# Shaping a minibinder against a resolvase domain protein

Target, a resolvase domain protein from Desulfurellales: MGKIYGYIQYDSEADRIVQKAAIDKFVKSKYGIASDGIEYLEENVKPYISWKNRQLGKELLPKLEEGDVLVVSESKRLGSSSPEIDVFLMYATDKGAEVYEAKLDTKISGY

Starting minibinder, 73 residues: MARKRRRYRSYLRFLPDLAYHIPQIRRYRRRHPGARDAAKLLELLADLVEAYAYMKRRAAELAAEIAEDERRQ

In silico complex, binder last:
Amino acid sequence: MGKIYGYIQYDSEADRIVQKAAIDKFVKSKYGIASDGIEYLEENVKPYISWKNRQLGKELLPKLEEGDVLVVSESKRLGSSSPEIDVFLMYATDKGAEVYEAKLDTKISGY
Amino acid sequence: MARKRRRYRSYLRFLPDLAYHIPQIRRYRRRHPGARDAAKLLELLADLVEAYAYMKRRAAELAAEIAEDERRQ
């Protein structure tokens, strides 16, 4: 199994903590892996900033490899609009990664 | 082979979503030429068109690889 990444886009410390808890819980439940087995990227950026202009697009997306897993608390953290999020998910899928949203316990990266 | 087929199905699922959004955004931009978000919508449209073209090409390439693999089974 590849690396497990957690991504958090937040506006406040409370928002960050809630997201981290949801991701930690999902990963523990699905993979039996504790929080220290997750490589987190946390960004204090406004939600209307596109993923291309965030570290998500500049740093995390390029290093995704076949078999990697990316977990977010909810899909809206991945971009400023539904179509923009779909583009991110397509590129992540093309790299061979799987993307999940923890709150809905759902794979969102395709099939 | 299972990985290739799974990836191909993912591309086929994403393409209709992009094909739906592109004309909607174009229509919105024509109806609202002075919108405050005009520059951001133009950037989004360009990104969608680029992603659509990329994924369409990748899907065709992958379909050809799958067909070739099946002939060699």

The site centres on a target helix, where nonpolar Pro83, Val87, Leu89 and Met90 lie among acidic Glu84, Asp86 and Asp94. Nearby target loops contribute Glu66, Gly110 and Tyr111, and the binder meets this surface with two helices.

All structures and outcomes here come from computer evaluation of modelled complexes, not from measurement. Each mutant is made from the parent, the best design so far, and compared with it.

## 1. R7W

What does R7W do in the binder's first helix? It is predicted to weaken binding greatly. Binder Arg7 forms a salt bridge with target Glu66, which a bulky, neutral tryptophan cannot replace. That is a plausible cause, although the mutant cannot be placed reliably on the target.

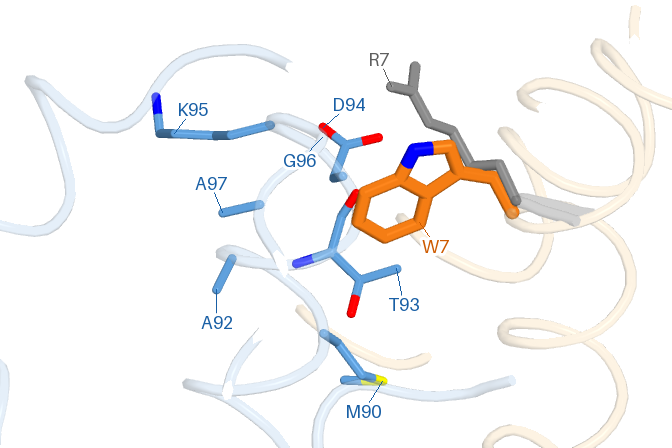
R7W overlaid on the parent's pose near target Thr93, Asp94 and Lys95, with the old side chain gray, the new one orange and target residues blue. Throughout, dashed lines are the polar contacts of just the one model drawn; the description keeps to bonds found in a majority of the models.

## 2. R7N+R13V+F14L

How do three smaller side chains, R7N+R13V+F14L, fare on that helix? They are predicted to be harmful. In the parent, Arg7 pairs with target Glu66, Arg13 rests against target Tyr111, and Phe14 covers target Leu89, Met90 and Thr93. Shorter replacements may not reach these partners, but the mutant's placement is too uncertain to tell.

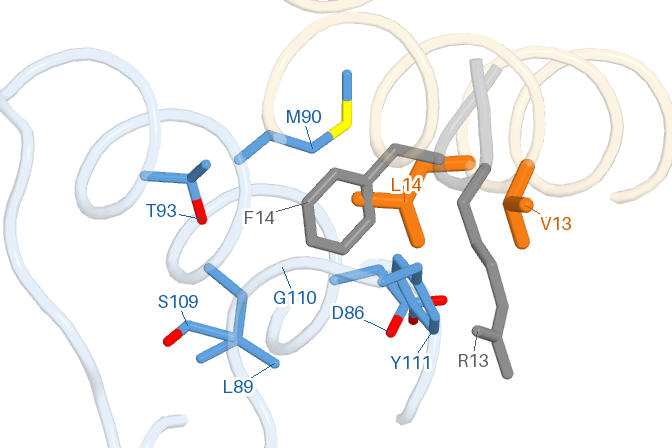
F14L and R13V beside target Leu89, Met90, Thr93 and Tyr111.

## 3. D17R+Y54F

What about D17R+Y54F, one change in each helix? This pair is predicted to strengthen binding greatly and becomes the parent. Binder Asp17 sits near the like charge of target Asp86, whereas Arg17 forms a salt bridge with it and a hydrogen bond to the target's Ile108 backbone.

Binder Phe54 gives up the tyrosine's hydrogen bond to target Asp94 but still lies against Tyr91 and Asp94, and now Met90. Turning repulsion into attraction is an appealing explanation, though neither change is tested alone.

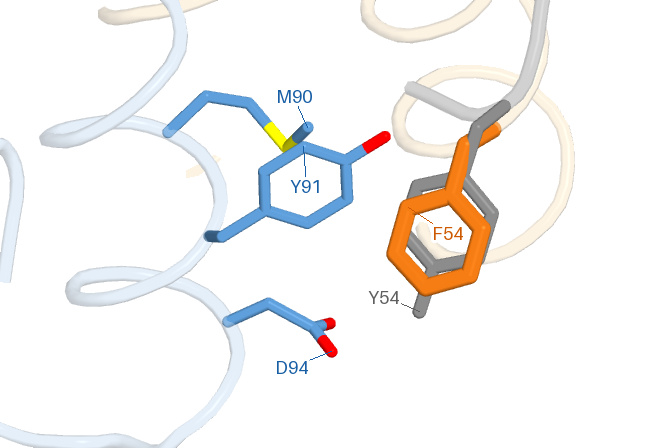
Y54F beside target Met90, Tyr91 and Asp94.

## 4. R17E+K40R+E50L

Where does R17E+K40R+E50L take this parent? Predicted binding becomes much weaker. Binder Glu17 replaces the salt bridge to target Asp86 with a like-charge encounter. On the binder's second helix, positions 40 and 50 only graze the target before and after, so the charge reversal is the likeliest cause.

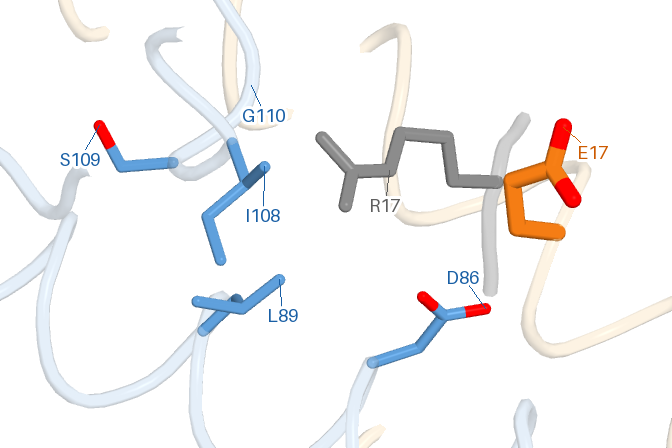
R17E near target Asp86, Leu89 and Ile108.

## 5. R17H+E50Y+A51F

Do the rings of R17H+E50Y+A51F suit the site? They are predicted to be strongly deleterious, and no dependable complex emerges. Histidine, shorter and mostly neutral, probably substitutes poorly for binder Arg17 opposite target Asp86. Phenylalanine may crowd target Val87, where binder Ala51 fits, while binder Glu50 has only a glancing contact with target Tyr91 to lose.

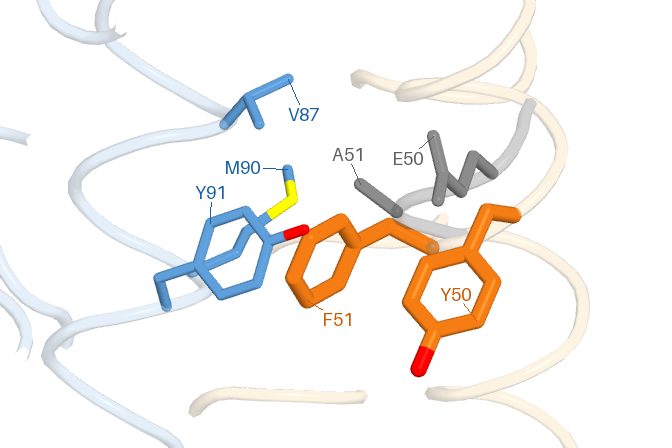
A51F and E50Y near target Val87, Met90 and Tyr91.

## 6. R3E+L44M+A51E

What follows from R3E+L44M+A51E? The combination is predicted to weaken binding sharply, leaving the binder's position uncertain. In the parent, Arg3 pairs with target Glu66, Leu44 lies on target Pro83 and Glu84, and Ala51 meets target Val87. The new glutamates could put one negative charge beside an acid and another against a nonpolar surface.

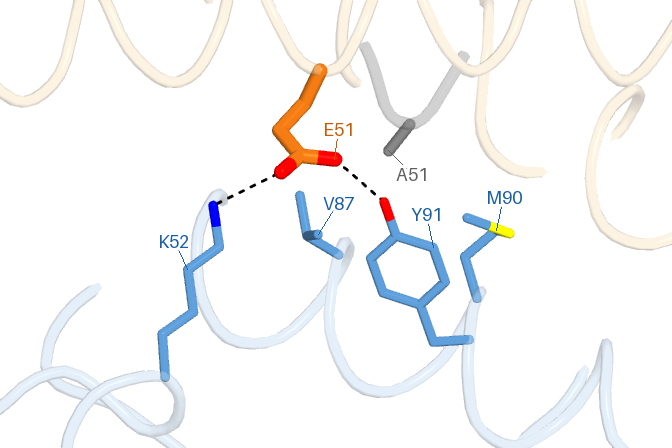
A51E near target Lys52, Val87, Met90 and Tyr91.

## 7. R3P+K40Y+M55R

How does the interface respond to R3P+K40Y+M55R? These changes are predicted to be very harmful. Binder Tyr40 makes hydrogen bonds to target Ser80, Ser81 and Glu84, where lysine hardly made contact. However, binder Pro3 loses the salt bridge to target Glu66, and binder Arg55 keeps methionine's contact with target Met90 but not Thr93. New hydrogen bonds need not outweigh the costs elsewhere.

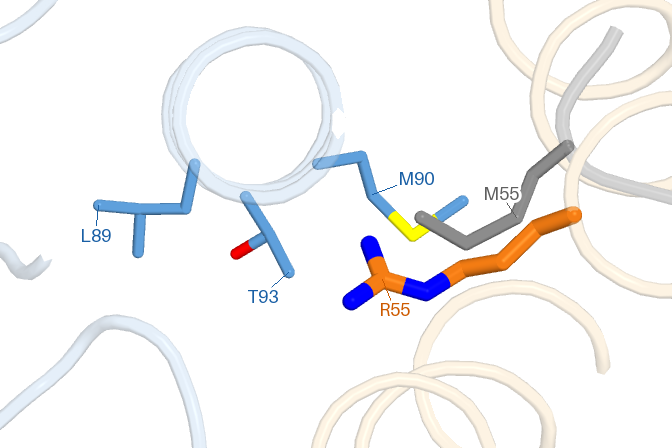
M55R beside target Leu89, Met90 and Thr93.

## 8. I25L+R36P+A51G

What should we expect of I25L+R36P+A51G, spread over both helices and a loop? The set is predicted to be beneficial and is carried forward. Binder Leu25 loses isoleucine's contact with target Pro83, and loop position 36 has no lasting partner either way. Binder Gly51 leaves target Val87 and merely brushes Met90.

Elsewhere, binder Asp47 settles against target Val87 and binder Arg7 against target Gly96, while binder Phe14 leaves target Gly110. The helices may sit slightly differently, but the contacts do not clearly explain the gain.

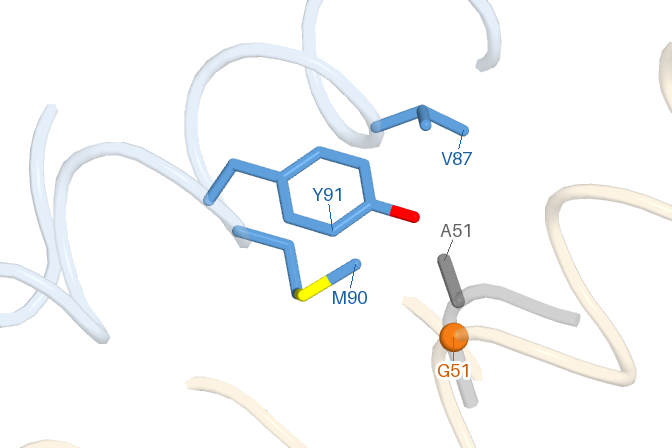
A51G near target Val87, Met90 and Tyr91.

## 9. P16R

Does P16R make a difference? It is predicted to be helpful, and this mutant becomes the parent. Neither residue at binder position 16 contacts the target consistently. Proline disrupts helical hydrogen bonding, so replacing it may steady the first helix; added positive charge may also suit this acidic site.

Binder Phe14, Asp47 and Arg58 gain close contact with target Thr93, Lys52 and Asp94, respectively. Binder Arg6 loses its interactions with target Glu98 and Tyr111 but escapes the like charge of Lys107.

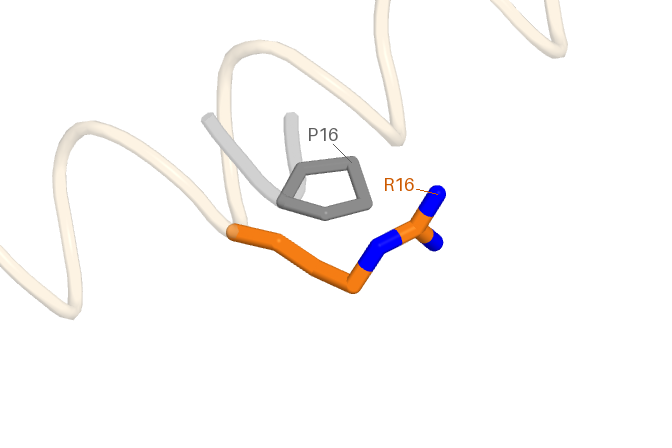
P16R, with no target residue near enough to draw.

## 10. R58Y

What happens with R58Y on the second helix? It is predicted to weaken binding severely. Binder Arg58 lies against target Asp94 and forms a salt bridge with it. Tyrosine finds no lasting partner and the binder docks differently, suggesting that the arginine helps set its orientation.

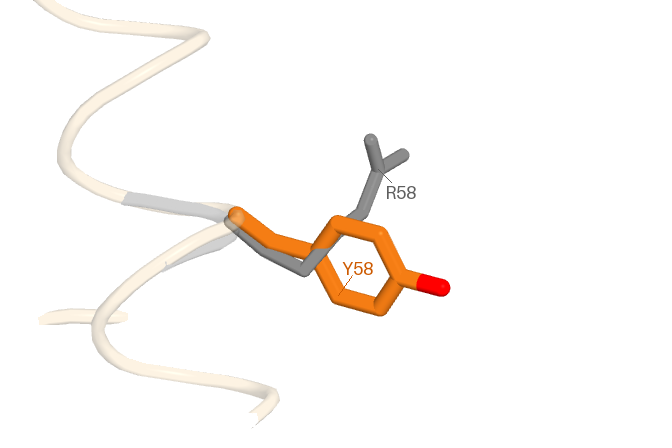
R58Y with the parent overlaid on the mutant's pose and no target residue near enough to draw.

## 11. R13L+L44H

Which way does R13L+L44H tip the balance? It is predicted to be neutral, so the parent stays. Binder Leu13 rests on target Tyr111, whereas arginine only skimmed Gly110, and binder Arg6, Arg9 and Ser10 also engage that tyrosine. Binder His44, however, loses leucine's snug fit against target Pro83 and Glu84. The gains and losses may cancel.

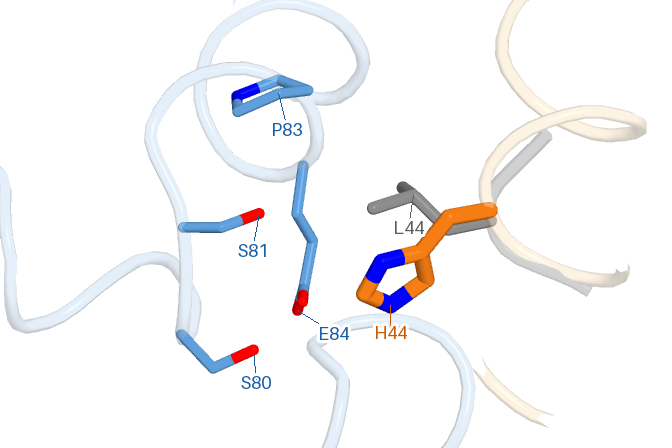
L44H near target Ser80, Ser81, Pro83 and Glu84.

## 12. R58L

And an aliphatic side chain, R58L? The change is predicted to be highly deleterious. Binder Leu58 scarcely reaches target Asp94, and the salt bridge is gone. Binder Tyr11 also loses its hold on that aspartate, as does binder Arg7 on its backbone. Arg58 thus appears to support a network spanning both binder helices.

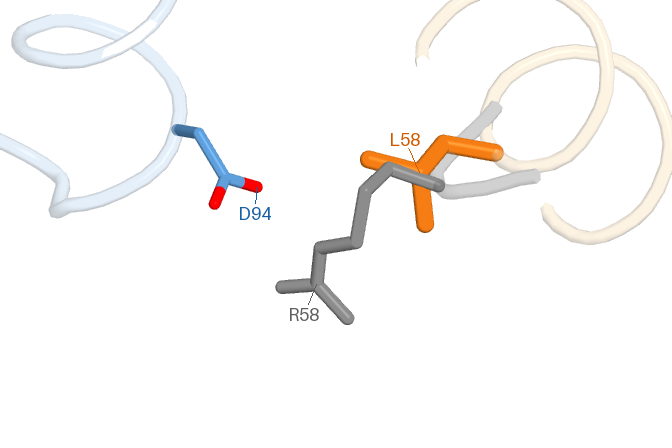
R58L beside target Asp94.

## 13. Y11F+R13Q

What comes of Y11F+R13Q? Binding is predicted to weaken greatly, with no trustworthy docking arrangement. Phenylalanine lacks the hydroxyl through which binder Tyr11 bonds to target Asp94. Binder Arg13 only skims target Gly110 and was replaced without net cost in mutant 11, so suspicion falls on the missing hydroxyl.

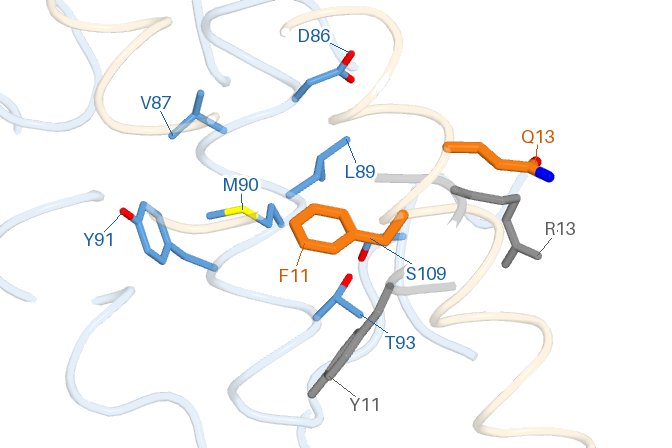
Y11F and R13Q overlaid on the parent's pose near target Asp86, Met90, Thr93 and Ser109.

## 14. S10L+Y11G+H21W

How does the first helix take S10L+Y11G+H21W? The trio is predicted to be very harmful, and the mutant's contacts cannot be assigned reliably. The parent's Ser10, Tyr11 and His21 make hydrogen bonds to the target's Gly110 backbone, Asp94 and Asp86, respectively. Leucine and glycine lack the hydroxyls involved, and glycine may also loosen the helix.

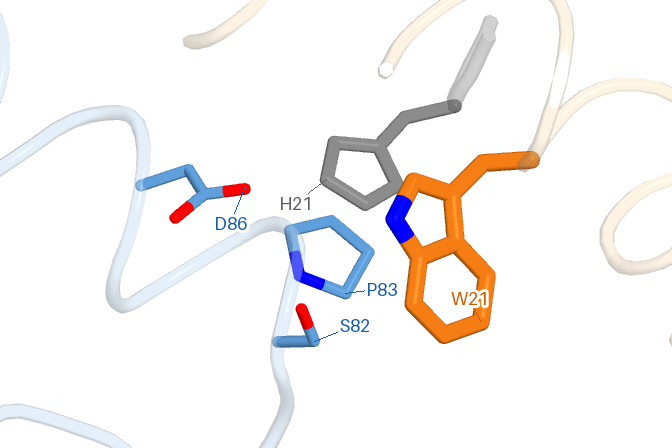
H21W overlaid on the parent's pose near target Ser82, Pro83 and Asp86.

## 15. R7N+H21W+R58K

What of R7N+H21W+R58K? A large loss of binding is predicted. Binder Trp21 retains histidine's hydrogen bond to target Asp86 and its contact with Ser82 and Pro83. Binder Lys58 keeps the salt bridge to target Asp94, though without arginine's close fit. Binder Asn7 loses the links to target Glu66, Tyr111 and the Asp94 backbone, making it the leading suspect, although it is not tested alone.

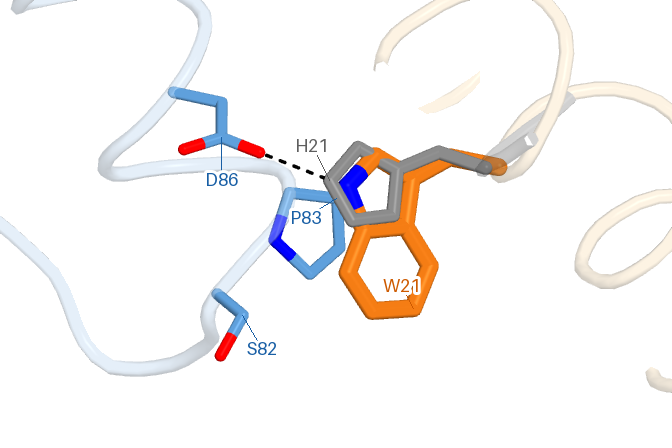
H21W beside target Ser82, Pro83 and Asp86.

## 16. F14L+L48P

How do the nonpolar swaps F14L+L48P play out? They are predicted to be strongly deleterious. Binder Leu14 still meets target Leu89 and Met90 but misses Thr93. Binder Pro48 makes only faint contact with target Pro83 and Val87, which leucine covered, and may distort the second helix. New contacts from binder Arg17 and Leu18 apparently do not compensate.

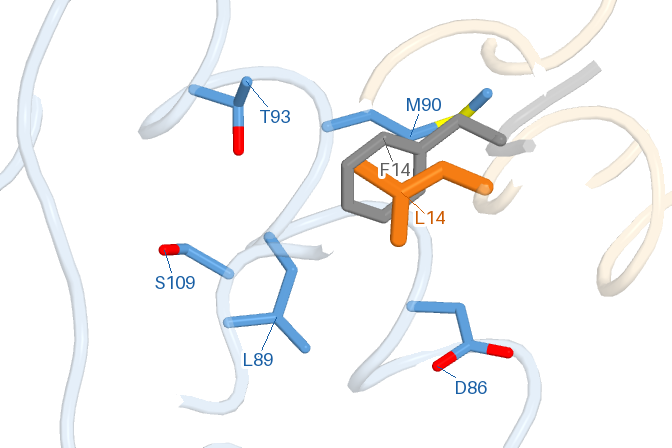
F14L near target Asp86, Leu89, Met90 and Thr93.

## What the target wants

The best design carries P16R+D17R+I25L+R36P+A51G+Y54F. It is predicted to bind far more strongly than the start, and its interface is modelled with confidence.

Its sequence: MARKRRRYRSYLRFLRRLAYHIPQLRRYRRRHPGAPDAAKLLELLADLVEGYAFMKRRAAELAAEIAEDERRQ

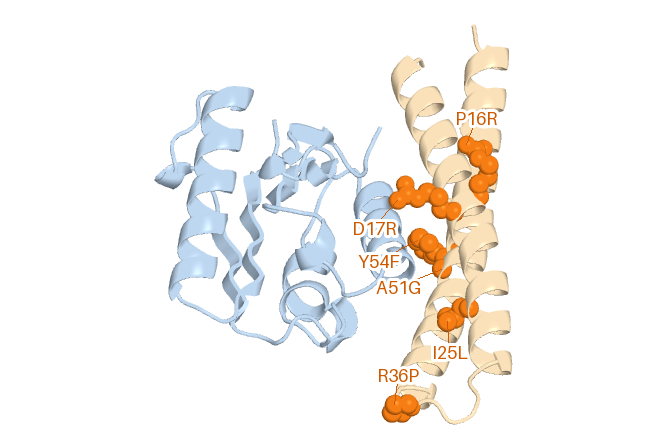
The final complex, with the target pale blue, the binder pale orange and side chains that differ from the start as orange spheres.

The predictions favor arginines facing the target's acids: binder positions 3 and 7 at Glu66, 17 at Asp86, and 58 at Asp94. Hydrogen-bonding side chains back them up, with binder Tyr11 at target Asp94 and binder His21 at target Asp86. Between these polar anchors, the favored design uses sizeable nonpolar residues, Phe14, Leu44, Leu48, Phe54 and Met55, to cover the target helix from Pro83 to Thr93.

The predictions also favor arginine over proline at binder position 16 and, judging only from combined changes, a small residue at 51. They argue against acids at 3, 17 or 51, proline at 48, and removing the charge at 7 or 58 or the hydroxyl at 11.